Mutating a nanobody against a Uma2 family endonuclease

The target is a Uma2 family endonuclease from Streptomyces: MSVAEEHTGVITQDDFEELARVGYRIHEAIRLEFVNGKIGVKKLPDGDHGRMIIRLAQKCLQQTQGLWLHQGQGLRVGPYRSGNAIPDAVLAPDDAFEGQSDWPEPDAVLMVVEVTSWDSDTNQRDRIDKPRAYAETGIPVYLLVDRDNHELRVHWGPANGSTS

The starting nanobody, numbered sequentially along its chain: QVQLQESGGGLVQPGGSLRLSCIASGRTSSILLMGWFRQVPGKERTFVSGIIVVFELIYYVNSVKGRFTISRDRAKNTVYLQMNSLKPEDTAVYYCAAWTSSERQQYWGQGTQVTVSS

Predicted starting complex, target first:
Amino acid sequence: MSVAEEHTGVITQDDFEELARVGYRIHEAIRLEFVNGKIGVKKLPDGDHGRMIIRLAQKCLQQTQGLWLHQGQGLRVGPYRSGNAIPDAVLAPDDAFEGQSDWPEPDAVLMVVEVTSWDSDTNQRDRIDKPRAYAETGIPVYLLVDRDNHELRVHWGPANGSTS
Amino acid sequence: QVQLQESGGGLVQPGGSLRLSCIASGRTSSILLMGWFRQVPGKERTFVSGIIVVFELIYYVNSVKGRFTISRDRAKNTVYLQMNSLKPEDTAVYYCAAWTSSERQQYWGQGTQVTVSS
């Protein structure tokens, strides 16, 4: 890997992952993402956000056996798995991430859920950058819960595995 | 393995209604999503409506909201698409699709023709 370019936030994935690990050790509420070559801060959800994720998790437990809606789980994403994202929730087998690194490969992931907030700082990342990264990762389903417009957006791949 | 079979297509005049059915068989307990797509000759399949089975959530493309209603009969492993106020631009082959947890794979029916013309 070459030395990072002069642009702010242009670092290697290895450098990012070390930065994220150190940040989390300072304070576990510090959660960083590395999407489309940019470092972003994943803030803790507000109460309405958390209530929505818990309701989806309850439905998951009622409707499936052996699948969990994992929260706070980081993943390597994007082309060549060179990005790092922390979806609001991840649908996967209950043991999919046991014993894995902080940034497991997403091969067991069945669906990613993102819930928008009223905070405009996340709109580009949640509506454009992350959906693209998840599709390039091969994650079959991306569910965007759009609180601003009271809508759901669902992206799932066509029969040939393409996600655009 | 999941198999999907559509029925209910046909010829109808503008403003008319049709109800499509999609029966799923096989390992249906692994289905995470079911939905309807449509394809006009020479164009790619496009999404119409779906059910996120794991969350019991329903979703529609904007062009059919208020006119189409998707529903599911869990006991019969059947998904329905009630299509009201049909327009000529709804003419297409309608496909049922399912996405499963066990194989991470989409399964498709053979399609049913819907034709809306005067």
């Amino acid at each position: 890997m070459s030395v990072a370019e002069e642009h702010t936030g242009v670092i290697t994935q290895d450098d990012f992952e070390e930065l994220a690990r150190v940040g989390y050790r300072i304070h576990e509420a510090i959660r960083l993402e590395f999407v489309n070559g940019k470092i972003g801060v994943k803030k803790l959800p507000d109460g309405d956000h958390g209530r929505m994720i818990i309701r989806l998790a309850q439905k998951c437990l009622q409707q499936t056996q052996g699948l969990w809606l994992h929260q706070g789980q980081g993943l390597r994403v994007g082309p060549y798995r060179s990005g790092n994202a922390i979806p609001d929730a991840v649908l996967a087998p209950d043991d999919a991430f046991e014993g894995q690194s902080d940034w497991p490969e997403p091969d067991a992931v069945l669906m990613v859920v993102e819930v928008t907030s009223w905070d405009s700082d996340t709109n580009q990342r949640d509506r454009i950058d992350k959906p693209r990264a998840y599709a390039e990762t091969g994650i079959p389903v991306y569910l965007l819960v759009d609180r601003d417009n009271h809508e759901l957006r669902v992206h799932w791949g066509p029969a040939n595995g393409s996600t655009s | 393995q999941v198999q999907l079979q559509e029925s209910g297509g046909g010829l109808v005049q503008p403003g008319g209604s049709l109800r499509l059915s999609c029966i799923a068989s096989g390992r249906t307990s692994s289905i995470l999503l079911m939905g309807w797509f449509r394809q006009v000759p020479g164009k790619e399949r496009t999404f119409v409506s779906g059910i996120i089975v794991v969350f019991e959530l329903i979703y529609y493309v904007n062009s059919v909201k208020g006119r189409f209603t998707i529903s599911r009969d869990r006991a019969k492993n059947t998904v329905y698409l009630q299509m009201n106020s049909l327009k000529p631009e709804d003419t297409a082959v309608y496909y049922c699709a399912a996405w499963t947890s066990s194989e991470r794979q989409q399964y498709w029916g053979q399609g049913t023709q819907v034709t809306v013309s005067s």

Every structure and binding effect described here is computed rather than measured.

1. Q: The binder's Leu33, in CDR1, rests on target Val141 and Trp156. Would the L33A design be predicted to bind more weakly than its parent, the starting nanobody, or more strongly? A: More weakly, most likely. Alanine keeps Trp156 but loses Val141, presumably because it is too short to span this hydrophobic patch. Leu33 stays.

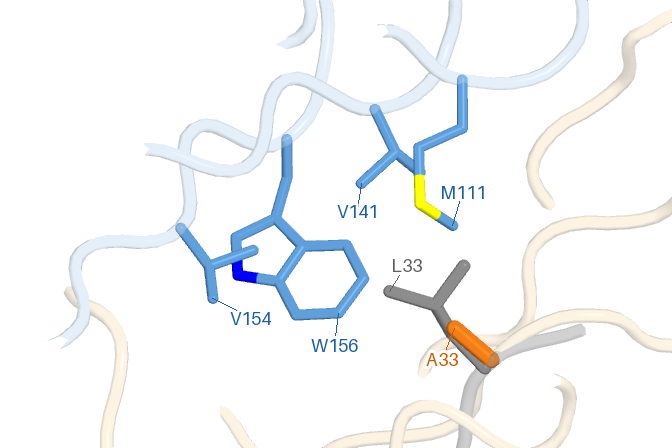
L33A near target Val141 and Trp156, with the old side chain gray, the new one orange and target residues blue. Here and below, any dashes link polar atoms that lie close in one sampled model; a bond that most other predictions lack is treated as absent in the text.

2. Q: In CDR2, Val53 grazes target Gln63, while Glu56 hydrogen-bonds to it and forms a salt bridge with target Lys59. In CDR3, Arg104 touches target Pro140 and hydrogen-bonds to the backbone of Asp107 and Val109. After V53T, E56Q and R104K, is the binder expected to bind more or less avidly? A: Less avidly, it seems. The salt bridge becomes a hydrogen bond, and Lys104 gains target Leu110 but loses Val109. Weaker polar pairing may be the cost, though no mutation is tested alone. The parent stands.

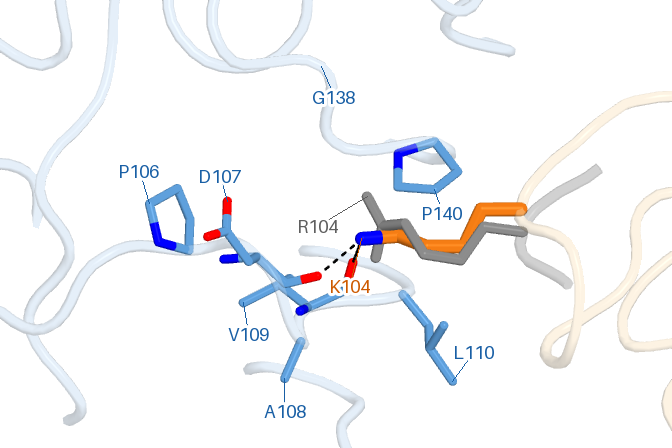
R104K beside target Asp107, Val109, Leu110 and Pro140.

3. Q: Leu32 in CDR1 lies against target Leu91 and Leu110, and Tyr59 in CDR2 against target Leu152 and Val154. Suppose L32I and Y59S are introduced. What happens to predicted binding? A: It improves greatly. The binder shifts, with Ile32 meeting target Leu67 and Leu110, and Ser59 keeping Val154 while hydrogen-bonding to target Trp156. The smaller serine may let the binder settle better, but the mutations cannot be credited separately. This design becomes the parent.

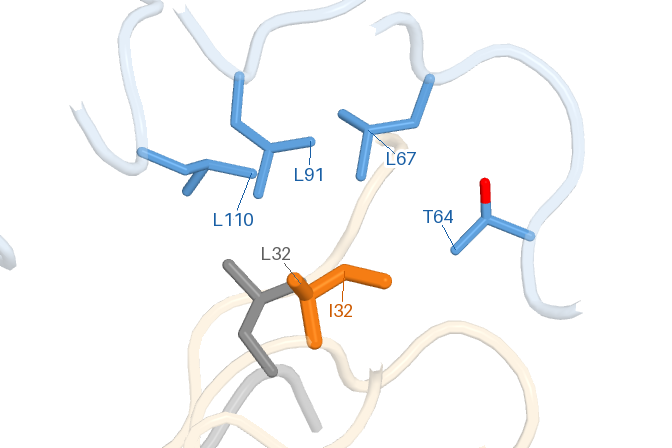
L32I among target Leu67, Leu91 and Leu110.

4. Q: The binder's Leu33 now touches target Leu110, Pro140, Val141 and Trp156. Would L33I make modelled binding weaker or stronger? A: Much weaker, most likely. Isoleucine retains only Val141 and Trp156. It is as large as leucine but branches nearer the backbone, so shape is the probable cause. The mutation is dropped.

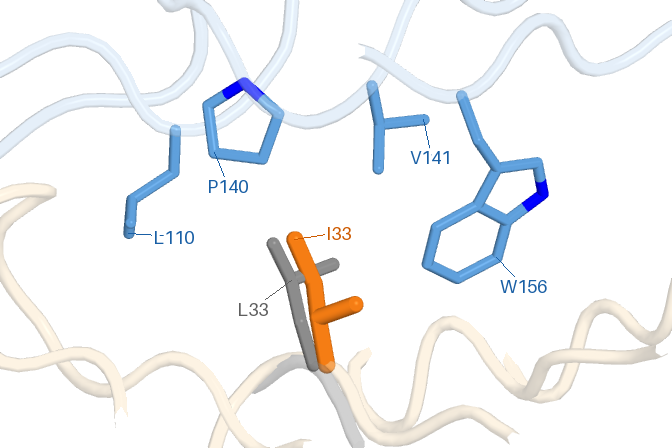
L33I facing target Leu110, Pro140, Val141 and Trp156.

5. Q: The binder's Leu33 covers that same patch, its Ile32 touches target Leu67 and Leu110, and Thr100 in CDR3 skims Leu110. After I32N, L33K and T100N, is predicted binding more or less avid? A: Far less avid, it seems. No reliable pose emerges, so there are no new contacts to read. Plausibly, polar and charged groups give up water here and get little back from a greasy surface. None is kept.

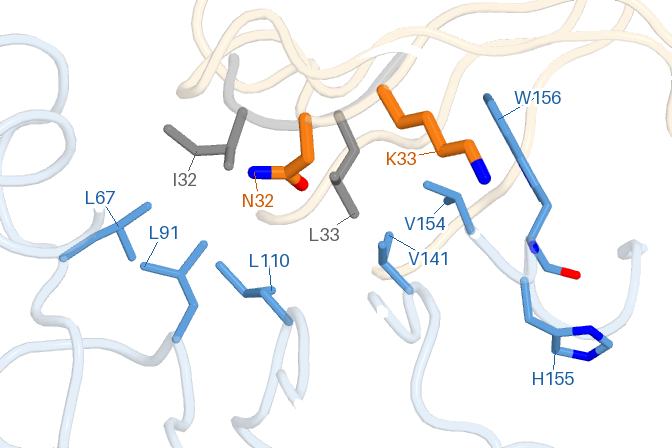
L33K and I32N with target Leu67, Leu110, Val141 and Trp156.

6. Q: Leu57 in CDR2 leans on target Leu143 and Leu152. Suppose we introduce L57I. What happens to binding? A: It is predicted to improve. Ile57 keeps only Leu143, the binder's Phe55 gains target Cys60, and its Ile52 loses target Val154. These contacts do not readily explain the gain. L57I joins the parent.

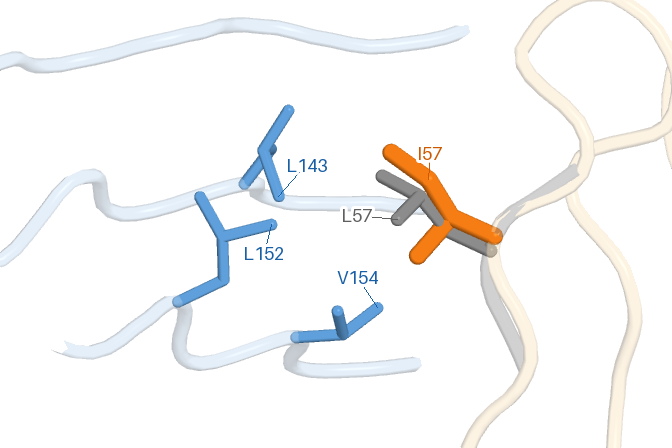
L57I next to target Leu143, Leu152 and Val154.

7. Q: Met34 in CDR1 only brushes target Trp156. Would the M34S design bind more weakly than the parent, or more strongly? A: Probably neither; the predictions are roughly equal. Serine is just as marginal a contact, which suggests that this side chain adds little to the interface. Met34 is retained.

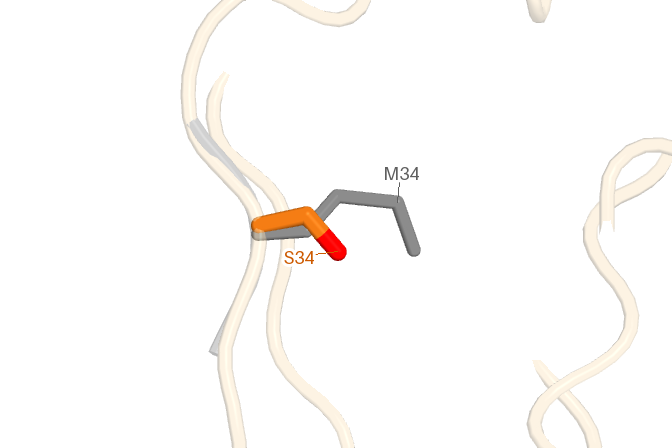
M34S, with no target residue close enough to be drawn.

8. Q: Trp99 in CDR3 sits against target Pro140 and Trp156, while the binder's Met34 scarcely reaches the latter. After M34S and W99L, does the binder bind more or less avidly? A: Apparently neither; computed binding looks unchanged. Leu99 holds only Pro140, but the pose shifts. Framework Phe37 meets Trp156 and the binder's Val54 forms a backbone hydrogen bond with target Cys60, perhaps compensating for the lost ring. We stay with the parent.

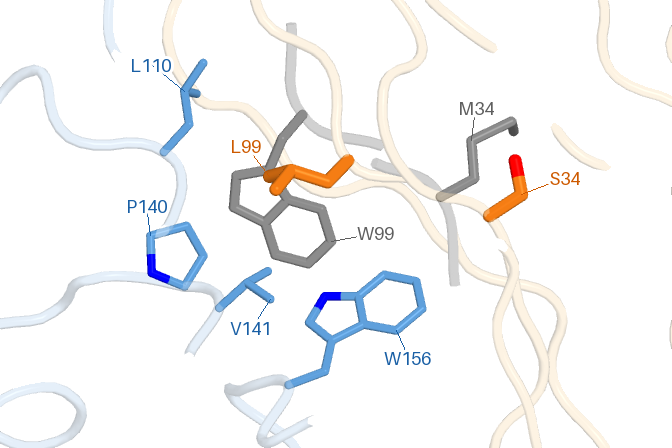
W99L and M34S, shown with target Pro140 and Trp156.

9. Q: The binder's Leu33 and Trp99 both touch target Pro140 and Trp156, with Leu33 also reaching Val141, and Gln106 in CDR3 hydrogen-bonds to the backbone of target Asn160. Suppose L33A, W99F and Q106I are made together. What happens to modelled binding? A: It weakens sharply. In a shifted pose, Phe99 spreads across target Leu110, Pro140, Val141 and Trp156, but Ala33 and Ile106 touch only Trp156. Design 1 makes the alanine a suspect, and the lost hydrogen bond may add to the cost. All three are discarded.

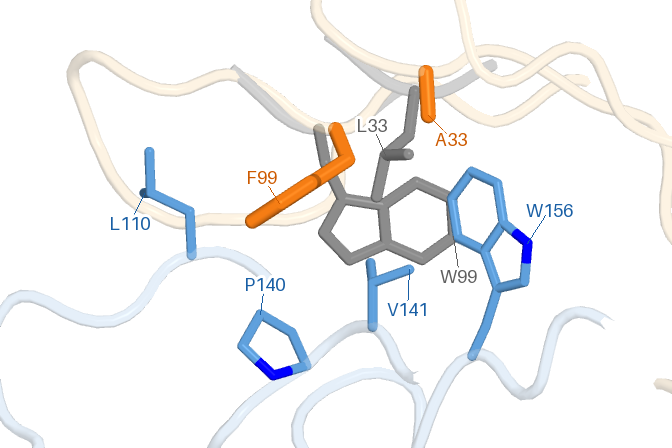
W99F and L33A near target Pro140, Val141 and Trp156, with the old binder laid onto the new pose.

10. Q: With Ile57 in the parent, its Leu33 contacts target Pro140, Val141 and Trp156. Would L33I in this setting be expected to bind more weakly or more strongly? A: More weakly, most likely. Ile33 trades Pro140 for target Leu110. As in design 4, the earlier branch seems to fit less well, and leucine remains.

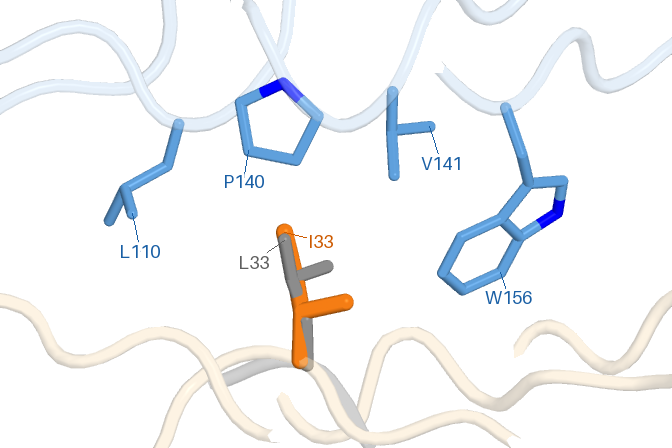
L33I alongside target Leu110, Pro140, Val141 and Trp156.

11. Q: The binder's Leu33 and Trp99 still share target Pro140 and Trp156, while its Arg104 now touches only target Ala108. After L33I, W99L and R104K, is predicted binding more or less avid? A: More avid, it seems. The binder repositions, with Ile33 on target Val141 and Trp156 and Leu99 on Pro140. Lys104 hydrogen-bonds to the target backbone at Asp107 and Val109 and lies along Leu110 and Pro140. Lysine suits such a site, offering an amine to carbonyls and a hydrocarbon stem to nonpolar neighbours. Yet each mutation has appeared in a neutral or poorer design, so the benefit probably depends on the combination. All three pass into the new parent.

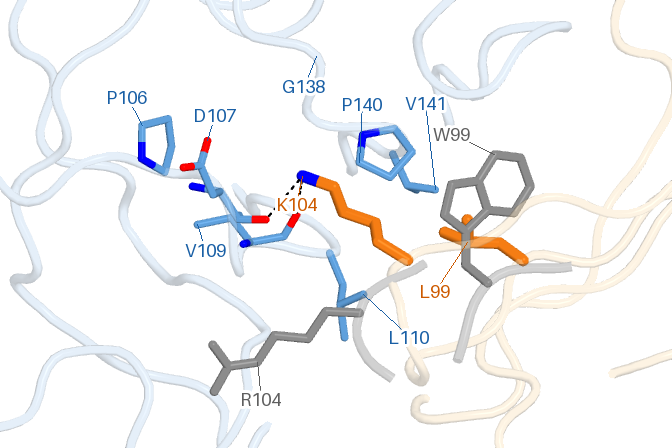
R104K and W99L with target Asp107, Val109, Leu110 and Pro140.

12. Q: Phe55 in CDR2 nestles among target Leu56, Leu69, Met111, Val113 and Leu143. The binder's Ile57 touches target Leu152, and Ala97 in CDR3 touches target Trp156. Suppose F55Y, I57V and A97K are introduced. What happens to binding? A: It is predicted to weaken greatly. Val57 and Lys97 keep their partners, and Lys97 adds a hydrogen bond to the backbone of target Gly157. However, Tyr55 loses Leu69, Val113 and Leu143, and the binder's Glu56 loses its salt bridge. The oily pocket may reject a hydroxyl, although F55Y is not tested alone. The parent is unchanged.

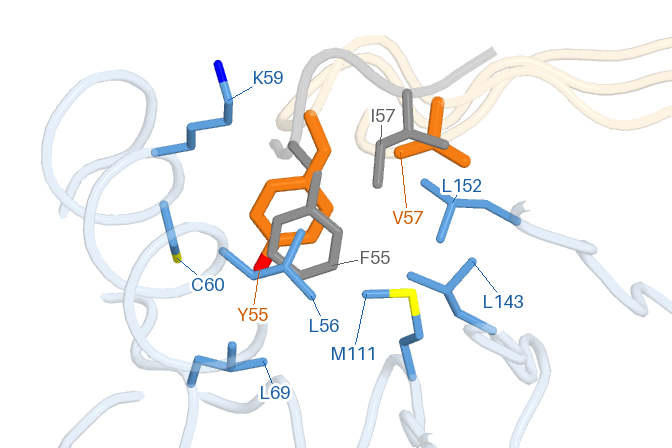
F55Y and I57V among target Leu56, Lys59, Met111, Leu143 and Leu152.

13. Q: The binder's Leu99 rests on target Pro140. Would the L99R design bind more weakly or more strongly? A: Probably neither; it is modelled as roughly equal. Arg99 reaches both Pro140 and target Trp156, but the binder's Lys104 lets go of target Val109 and Leu110, and its Val54 loses the backbone bond to target Cys60. Gains and losses may cancel. Leu99 stays.

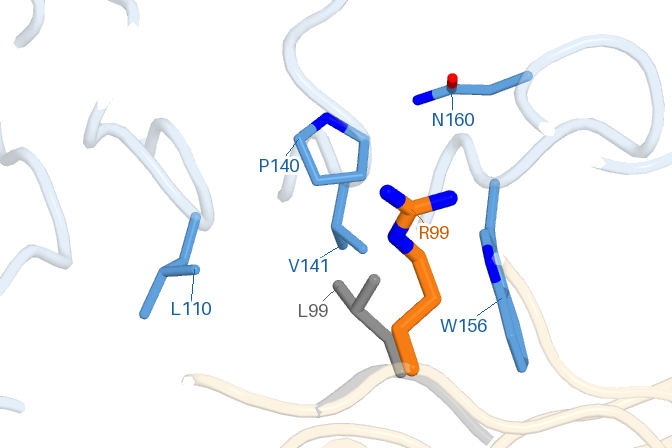
L99R near target Pro140 and Trp156.

14. Q: Ile52 in CDR2 fits against target Met111, Leu143 and Val154. After I52S, is the binder expected to bind more or less avidly? A: Less avidly, it seems. Serine merely grazes Met111, and is probably too small and polar to cover this hydrophobic surface. We keep Ile52.

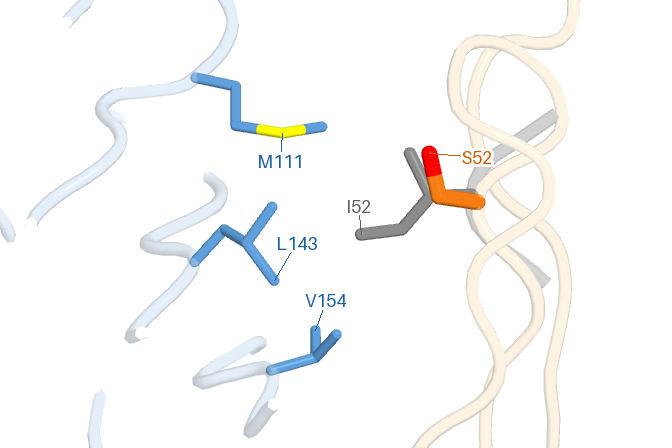
I52S facing target Met111, Leu143 and Val154.

15. Q: Gly35 in CDR1 hardly reaches target Trp156, while the binder's Ile57 and Ser59 touch target Leu152 and Val154 respectively. Suppose we make G35R, I57T and S59N. What happens to computed binding? A: It falls steeply. Arg35 contacts Trp156 and Asn59 hydrogen-bonds to it, but Thr57 makes only glancing contact, and framework Phe37 loses target Trp156 and Gly157 as the pose moves. The bulky arginine may displace the binder, though the effects cannot be separated. None is carried forward.

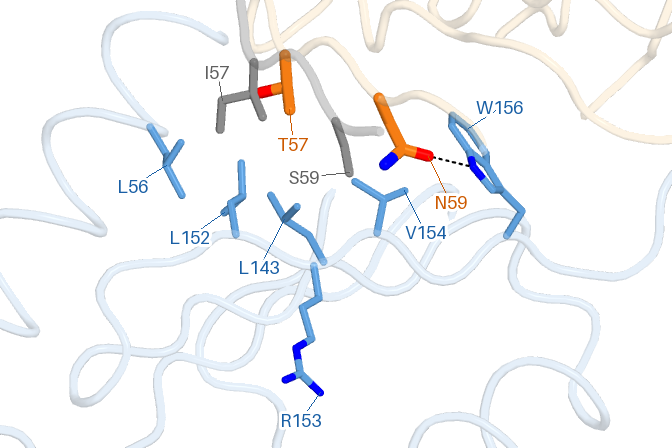
S59N and I57T beside target Leu152, Val154 and Trp156.

16. Q: The binder's Val53 skims target Gln63, its Leu99 touches target Pro140, and its Lys104 engages target Asp107, Val109, Leu110 and Pro140. Would a design with V53D, L99F and K104T be predicted to bind more weakly or more strongly? A: Much more weakly, most likely. In an altered pose, Phe99 adds target Trp156 and Pro158, but neither Asp53 nor Thr104 holds a lasting contact. Threonine is probably too short to reach the backbone as lysine does, though the other mutations may contribute. The parent stands.

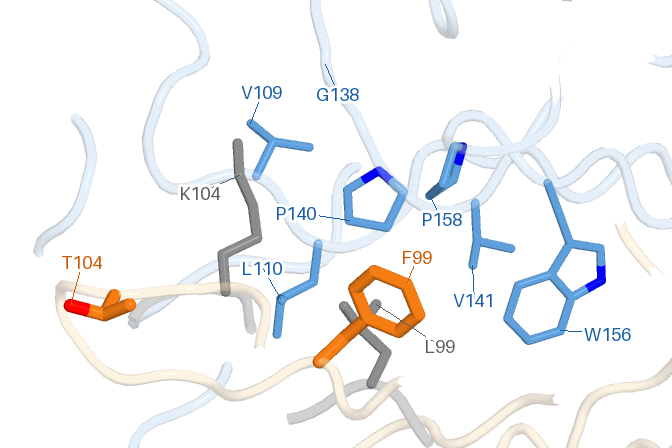
L99F and K104T with target Val109, Pro140, Trp156 and Pro158.

The best overall is design 11, which carries L32I, L33I, L57I, Y59S, W99L and R104K and is predicted to bind far better than the starting nanobody.

Its sequence: QVQLQESGGGLVQPGGSLRLSCIASGRTSSIIIMGWFRQVPGKERTFVSGIIVVFEIISYVNSVKGRFTISRDRAKNTVYLQMNSLKPEDTAVYYCAALTSSEKQQYWGQGTQVTVSS

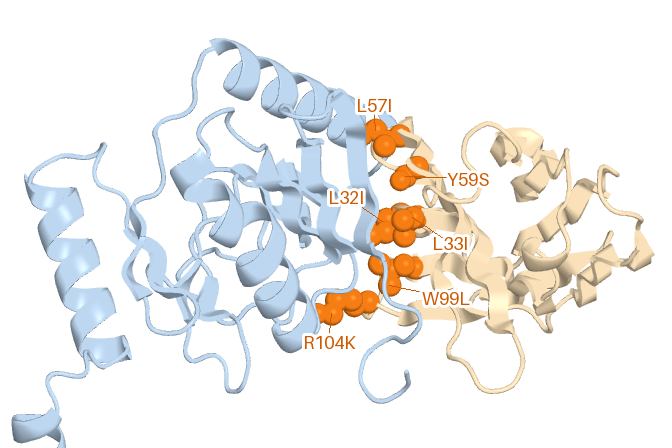
The final complex, with the target pale blue, the binder pale orange and the side chains that differ from the start as orange spheres.

What, then, does this target want? The predictions favor a closely fitted hydrophobic centre. In CDR2, that means phenylalanine at 55 for the target pocket around Leu69, Met111 and Val113, and isoleucines at 52 and 57 for the surface around Leu143 and Leu152. Binder positions 32 and 33 suit branched aliphatic side chains facing target Leu110, Val141 and Trp156. Leucine is preferred at 33 in single swaps, and isoleucine succeeds only alongside Leu99 and Lys104. A small serine at 59 is favored together with Ile32, while 34 and 99 tolerate some variety.

Around that centre, the favored design pairs its Glu56 with target Lys59 and extends its Lys104 to the target backbone at Asp107 and Val109. The predictions argue against shrinking binder positions 33 or 52. With less certainty, because these mutations come in groups, they also disfavor polar groups at 32, 33, 55 or 57, long charged side chains at 35 or 97, a neutral residue at 56 and a short one at 104.